Interviewer: The target is a phasin domain-containing protein from Rhodobacterales.

Target sequence: MTKEKQVPSVLPELLKMAGTPLALNPLVKPQVEQFWDAQEKLLQEAEAFTRHWFARRHEATKSAMDAAKKATVSANDPTEAMQAMADWQRHSVERIAEDAGEWMDMVARCTGHVVRSEAQVSEEALEEAVRQTKSATKSKSATPV

Starting minibinder: LFLLFISSLSSSSDDDDDSDELREKFEKFMALSEASSRLFMRMKSAADNGEPISEEDIRRFFELEEEIEEAAASLI

This is the structural model for those sequences.
Amino acid sequence: MTKEKQVPSVLPELLKMAGTPLALNPLVKPQVEQFWDAQEKLLQEAEAFTRHWFARRHEATKSAMDAAKKATVSANDPTEAMQAMADWQRHSVERIAEDAGEWMDMVARCTGHVVRSEAQVSEEALEEAVRQTKSATKSKSATPV
Amino acid sequence: LFLLFISSLSSSSDDDDDSDELREKFEKFMALSEASSRLFMRMKSAADNGEPISEEDIRRFFELEEEIEEAAASLI
């Protein structure tokens, strides 16, 4: 979309200054709160992924030392030494696949957190509008006419 | 998604340093993979001849494979 180019740096600031105080608007406040909640969930997902990633790196290092020892003591039996090396490589490929799979799962869950946050904001905005309408109706009903 | 957000911030920069970093990581992964392949073929040749596999070659193989795994993980 290259059809329009905003006036640099000034127009967005003017729109904010001309608008209502968006953070104080009851229809906007749930959006701000849901944004922070979603951010916390995204950070939790990132922390879990990072913890598992480091756990797999530690497993790789420890198992490599063990596999190297096994292959070295089997150096005079080339078939057994090659088997030890191939076995470790297979587990390495499995760890790489686990890293990639967990990353894709994390991306999917993070996308879901954002989508759910947007849906909750929309529902809360509708509920606030209903409350405002109901309050206005109640005020008219309470006035003797 | 956090990692994607960091990558998006980097790619919005006119600076080529982030692009160079990703390219360097990929080139390192490829170079390590090539070195491991050559080493594996040397060890396979020894095994095919019924010869003992060099202890130094075994040690270097596991060092390379560990570095390959770390390099692969750093690309995600």

Structures and binding effects here are all computed, not measured.

Trial 1 is E55K/E65N, in the binder's third helix. Glu55 touches target Thr72, while Glu65 lies against target Trp88 and hydrogen-bonds to Gln89. Does this tend to improve or spoil binding?

Designer: It is predicted to improve it, so this becomes the parent. Lys55 also reaches target Ala75, and the shorter Asn65 keeps both the Trp88 contact and the hydrogen bond. A neutral amide may suit that spot better than a charge, though either mutation could be responsible.

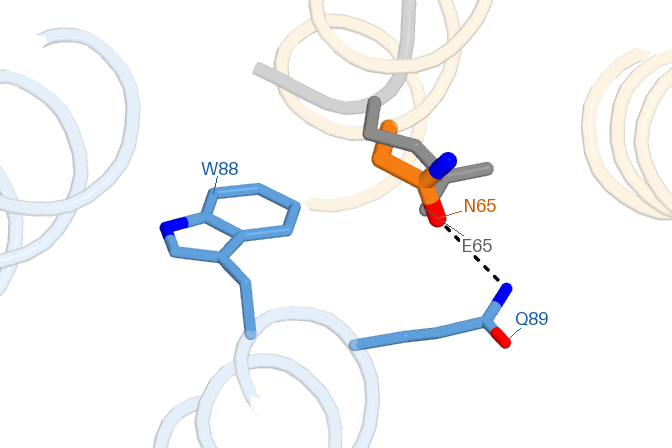
E65N beside target Trp88 and Gln89, with the old side chain gray, the new one orange and target residues blue. Throughout, dashed lines are the polar contacts of just the one model drawn; a bond that most other predictions lack is treated as absent in the text.

Interviewer: Trial 2 is E66L/E70N. Glu66 touches target Ala64 and Trp88; Glu70 has no steady partner. Does the binder hold on more or less avidly?

Designer: More avidly, the prediction says, and both mutations join the parent. Leu66 meets target Ala60, Thr61 and Trp88, a largely nonpolar patch that plausibly prefers leucine to glutamate. Asn70 adds a hydrogen bond to target Arg57, so both may contribute.

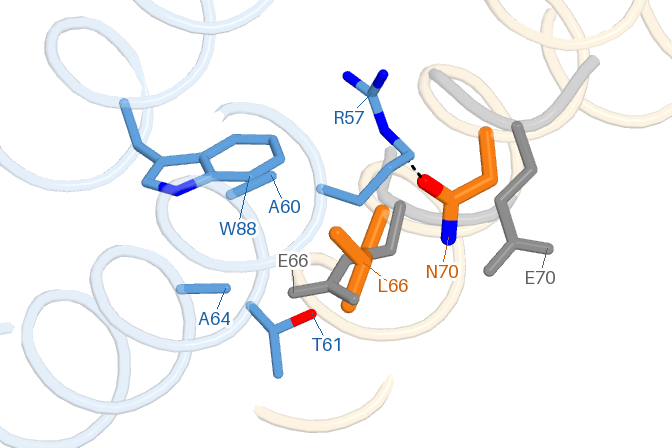
E66L/E70N with target Arg57, Ala60, Thr61, Ala64 and Trp88.

Interviewer: Trial 3 is F2Y/F61L. Phe2, in the first helix, rests on target Phe35, Ala38, Gln39 and Leu42, and Phe61 on target Met85. Can I order this without losing binding?

Designer: Yes, predicted binding holds steady, but the parent stays. Leu61 still touches Met85, whereas Tyr2 has no stable contact, suggesting that the Phe2 contacts are dispensable.

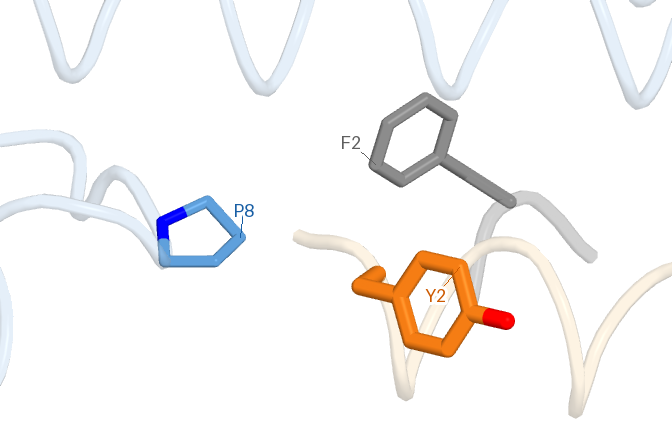
F2Y with target Pro8, the old binder laid onto the new pose.

Interviewer: Trial 4 pairs F2I with E69S. Glu69, in the third helix, forms salt bridges with target Arg57 and Arg95, hydrogen-bonds to Ser92 and touches Ile96. Would this be worth keeping?

Designer: No, predicted binding falls sharply. Ile2 keeps the same four partners as Phe2, but Ser69 only grazes the target. Serine is short and uncharged, so the lost salt bridges are the likely cause.

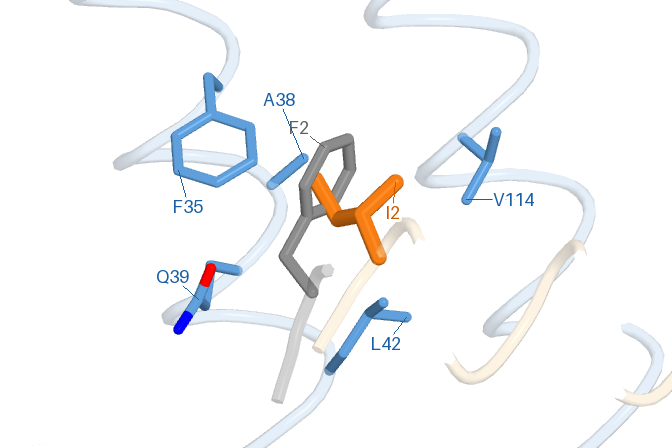
F2I with target Phe35, Ala38, Gln39, Leu42 and Val114.

Interviewer: Trial 5 is E51D/I53K, in the loop before the third helix. Glu51 brushes target Pro78. Ile53 sits against target Pro78 and Met82, with a backbone hydrogen bond to Ala75. Gain, loss or no change?

Designer: A predicted loss. Asp51 has no steady contact, and Lys53 touches Ala81 and Met82 but loses Pro78 and the hydrogen bond. A charge probably fits this nonpolar pocket poorly.

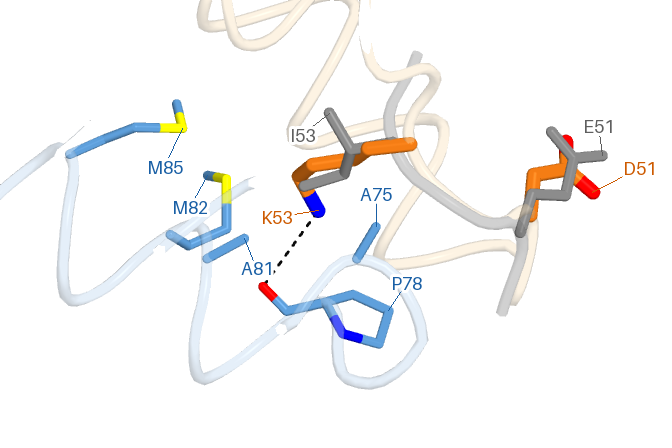
E51D/I53K with target Ala75, Pro78, Ala81 and Met82.

Interviewer: Trial 6 is E69M/N70E, replacing the salt-bridging glutamate and the asparagine bonded to target Arg57. Does that improve or spoil binding?

Designer: It is predicted to spoil it badly, with no reliable bound arrangement. Methionine cannot form salt bridges, and an acid one position along apparently does not compensate.

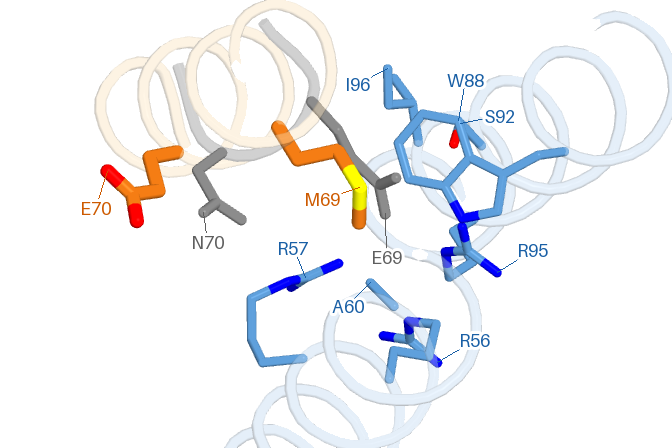
E69M/N70E with target Arg57, Ser92, Arg95 and Ile96.

Interviewer: Trial 7 is K44H/E69K. Lys44, in the second helix, touches target Met82, and Glu69 bridges the two target arginines. More or less avid?

Designer: Far less, by prediction, and the binder cannot be placed with confidence. Lys69 would face two positive charges, making repulsion a likely reason.

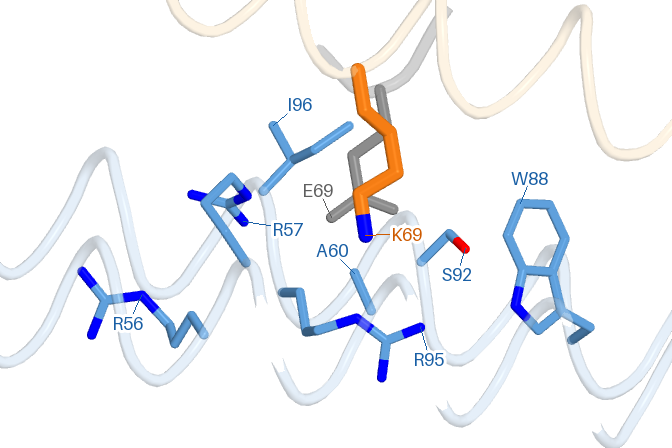
E69K with target Arg57, Ser92 and Arg95.

Interviewer: Trial 8 is E51K/E69K, pairing that lysine with a change at the loop glutamate that skims target Pro78. Is it safe to order?

Designer: No, binding is expected to drop steeply, again without a dependable structure. The shared mutation, E69K, is the natural suspect.

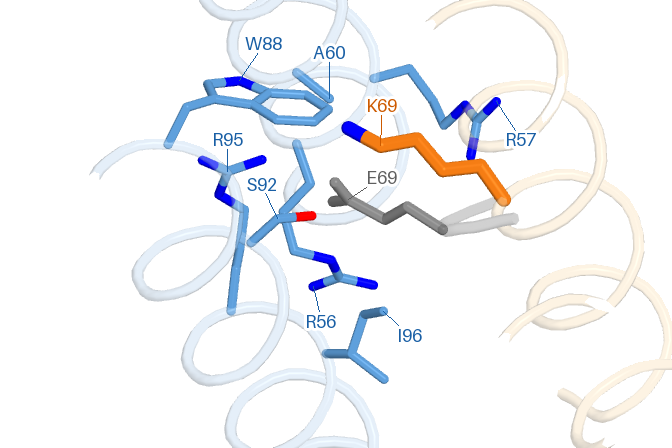
E69K with target Arg57, Arg95 and Ile96.

Interviewer: Trial 9 is E69R/I76V. Besides the bridging glutamate, it changes the binder's last residue, which touches target Asp99, Ala100 and Trp103. Worth adopting?

Designer: No, computed binding declines greatly, and no convincing complex emerges. Arginine also reverses the charge at 69. Short, nonpolar and positive replacements all fare badly there, pointing to a need for the acid.

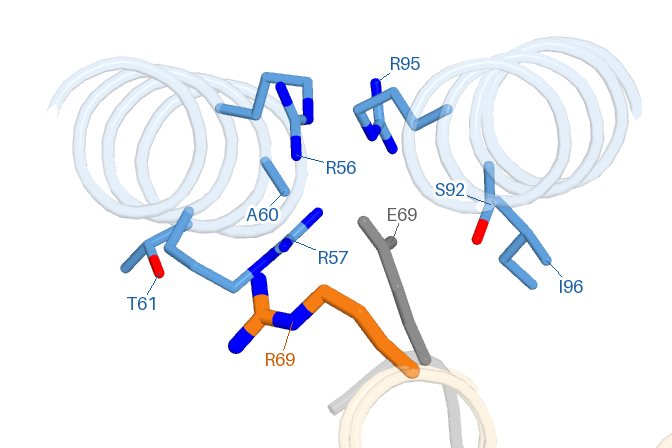
E69R with target Arg57, Ser92 and Arg95.

Interviewer: Trial 10 is F40Y/F62E. Phe40, in the second helix, touches target Met82. Phe62, in the third, covers target Ala64, Ala67, Ala68, Met85 and Trp88. Gain, loss or no change?

Designer: A large predicted loss, with the binder's placement uncertain. Burying glutamate in that hydrophobic patch would be costly, although the new hydroxyl at 40 may also matter.

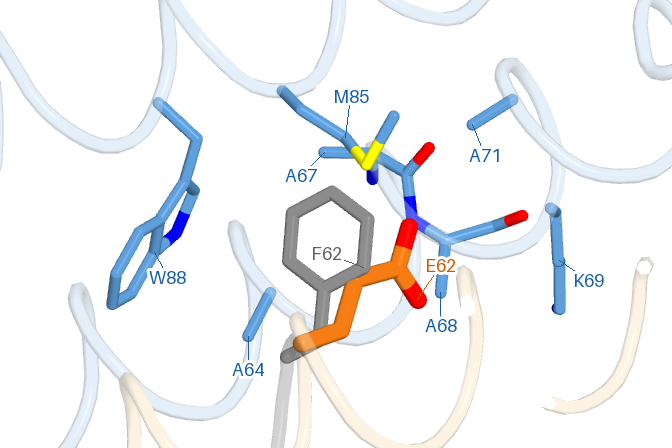
F62E with target Ala64, Ala67, Ala68, Met85 and Trp88, the variant laid onto the earlier design's pose.

Interviewer: Trial 11 is I53L/I76L. Ile53 holds the loop against target Ala75, Pro78 and Met82, and Ile76 meets target Asp99, Ala100 and Trp103. Does this help or hurt?

Designer: It helps, in the prediction, and gives the new parent. Leu53 keeps the backbone hydrogen bond and its neighbors while adding target Ala81; Leu76 keeps Asp99 and Trp103. Leucine may fill the loop's pocket better, but the two effects cannot be separated.

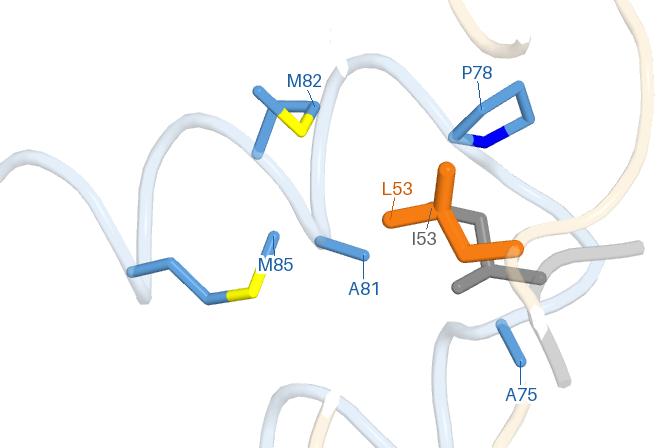
I53L with target Ala75, Pro78, Ala81 and Met82.

Interviewer: Trial 12 is L4F/K44G. Leu4 has no steady target contact, and Lys44 leans on target Met82. More or less avid?

Designer: Apparently neither; predicted binding is about the same, so the parent stands. Phe4 finds no partner and Gly44 hardly reaches Met82, so the lysine seems to add little.

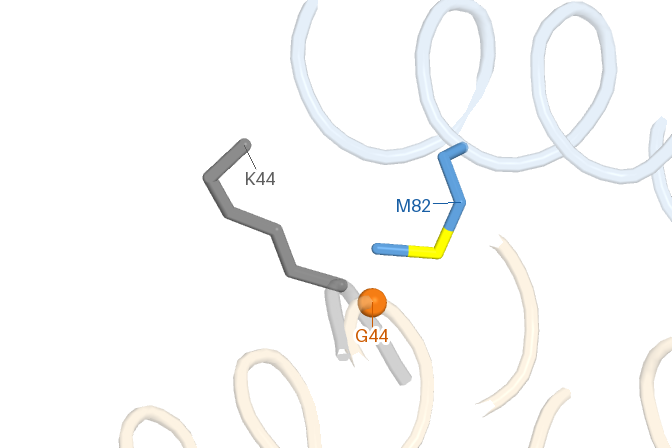
K44G with target Met82.

Interviewer: Trial 13 is L4F/A35E. Neither Leu4 nor the second helix's Ala35 steadily touches the target. Can I order it without losing binding?

Designer: Yes, modelled binding holds, though the parent is kept. Both new side chains stay off the interface, which probably explains the tolerance.

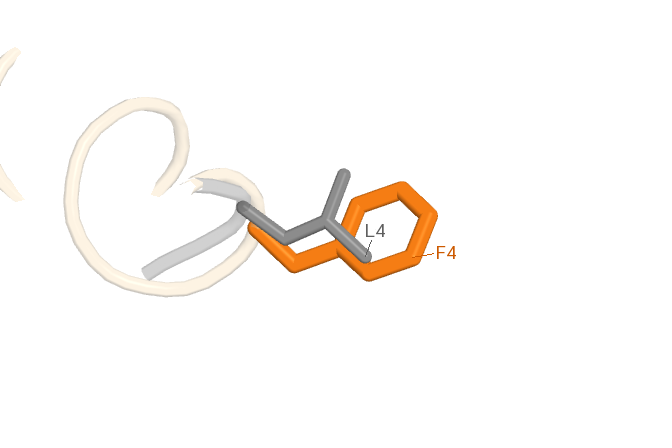
L4F, with no target residue close enough to draw.

Interviewer: Trial 14 is L9F/P52K. Leu9 lacks a steady partner, and the loop's Pro52 skims target Ala75 and Asn76. Worth keeping?

Designer: Not especially; predicted binding barely changes, and it is set aside. Phe9 grazes target Val107 and Lys52 lies against Asn76, contacts presumably too peripheral to matter.

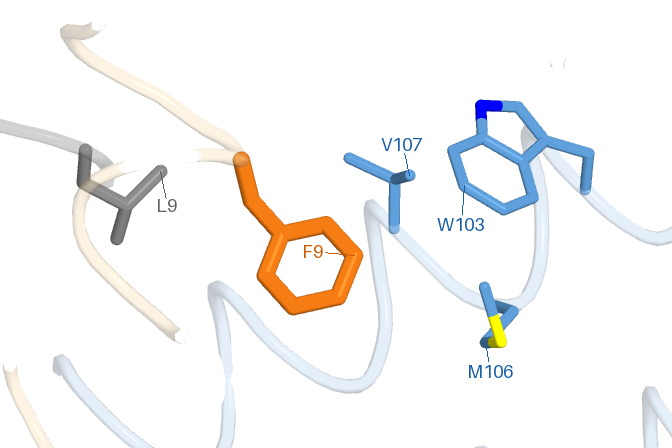
L9F with target Trp103, Met106 and Val107, the old binder laid onto the new pose.

Interviewer: Trial 15 is F2L/G50Y. Phe2 now touches target Phe35, Ala38, Gln39, Leu42 and Val114, while the loop's Gly50 has no steady contact. Gain, loss or no change?

Designer: No real change is predicted, so the parent remains. Leu2 retains only Phe35 and Leu42, and Tyr50 brushes target Pro78. Position 2 again looks forgiving.

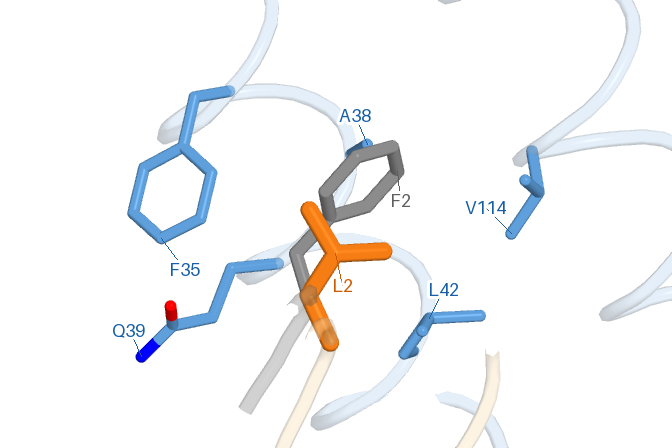
F2L with target Phe35, Ala38, Gln39, Leu42 and Val114.

Interviewer: Trial 16 is F62S/L76V. Phe62 spans the target's alanine patch, Met85 and Trp88; Leu76 touches target Asp99 and Trp103. Does this improve or spoil binding?

Designer: Neither, by prediction, and it is not adopted. Val76 keeps both partners, but Ser62 touches only Ala68, so the contacts don't readily explain the result. Trial 10 may therefore reflect the added charge or F40Y more than the missing ring.

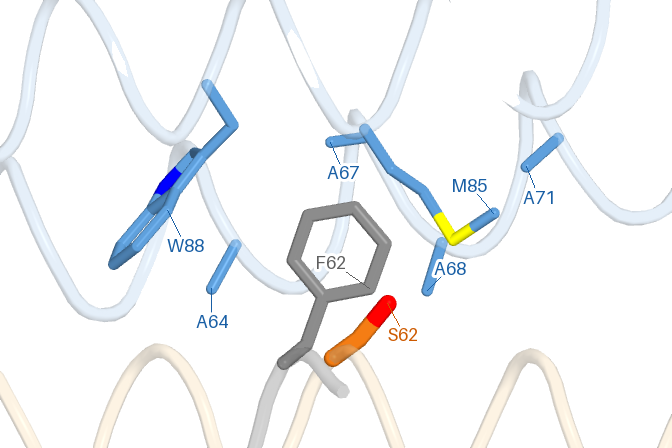
F62S with target Ala64, Ala67, Ala68, Met85 and Trp88.

Interviewer: Trial 17 is I6G/K44H. Ile6 just reaches target Val114, and Lys44 touches target Met82. More or less avid?

Designer: Predicted binding looks unchanged, leaving the parent in place. Gly6 loses a marginal contact and His44 still meets Met82. That tolerance further implicates E69K in trial 7.

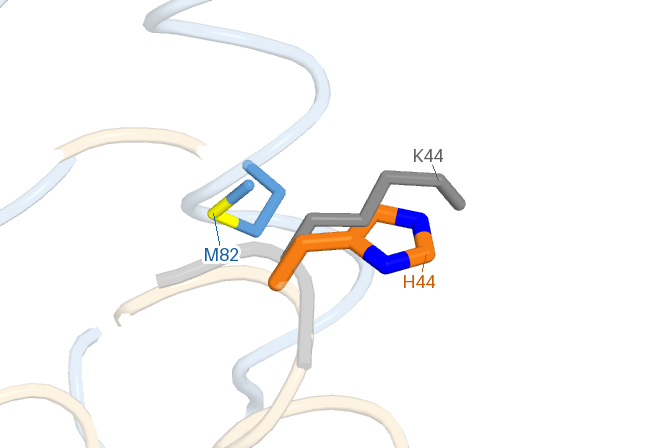
K44H with target Met82.

Interviewer: Which design comes out best?

Designer: The parent from trial 11, carrying I53L/E55K/E65N/E66L/E70N/I76L. It is predicted to bind far better than the start, with a confidently modelled interface.

Final sequence: LFLLFISSLSSSSDDDDDSDELREKFEKFMALSEASSRLFMRMKSAADNGEPLSKEDIRRFFELNLEIENAAASLL

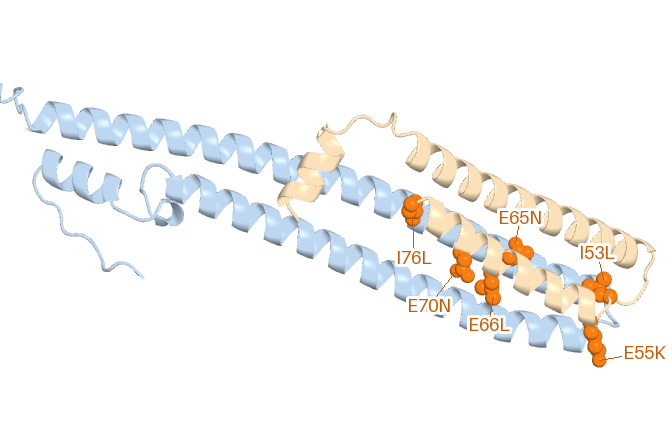
The final complex, with the target pale blue, the binder pale orange and side chains that differ from the start as orange spheres.

Interviewer: What does this target want from a binder?

Designer: Above all, the predictions favor glutamate at binder position 69, bridging target Arg57 and Arg95 and hydrogen-bonding to Ser92. It is never mutated alone, but every variant replacing it fares far worse.

They also favor leucine at 53, against target Pro78, Ala81 and Met82, with its backbone bonded to Ala75. Near target Trp88, they favor leucine at 66 and a neutral amide at 65 that bonds to Gln89. Lys55, Asn70 and Leu76 accompany those gains, so individual credit is uncertain, and Asn70's hydrogen bond is not evident in the final complex. Phe62 covers a broad nonpolar patch, yet serine is tolerated there, as are the changes tried at 44 and a smaller side chain at 2.

The predictions argue against removing or reversing the charge at 69 and, more tentatively, against lysine at 53 or glutamate at 62, where the target offers nonpolar surfaces.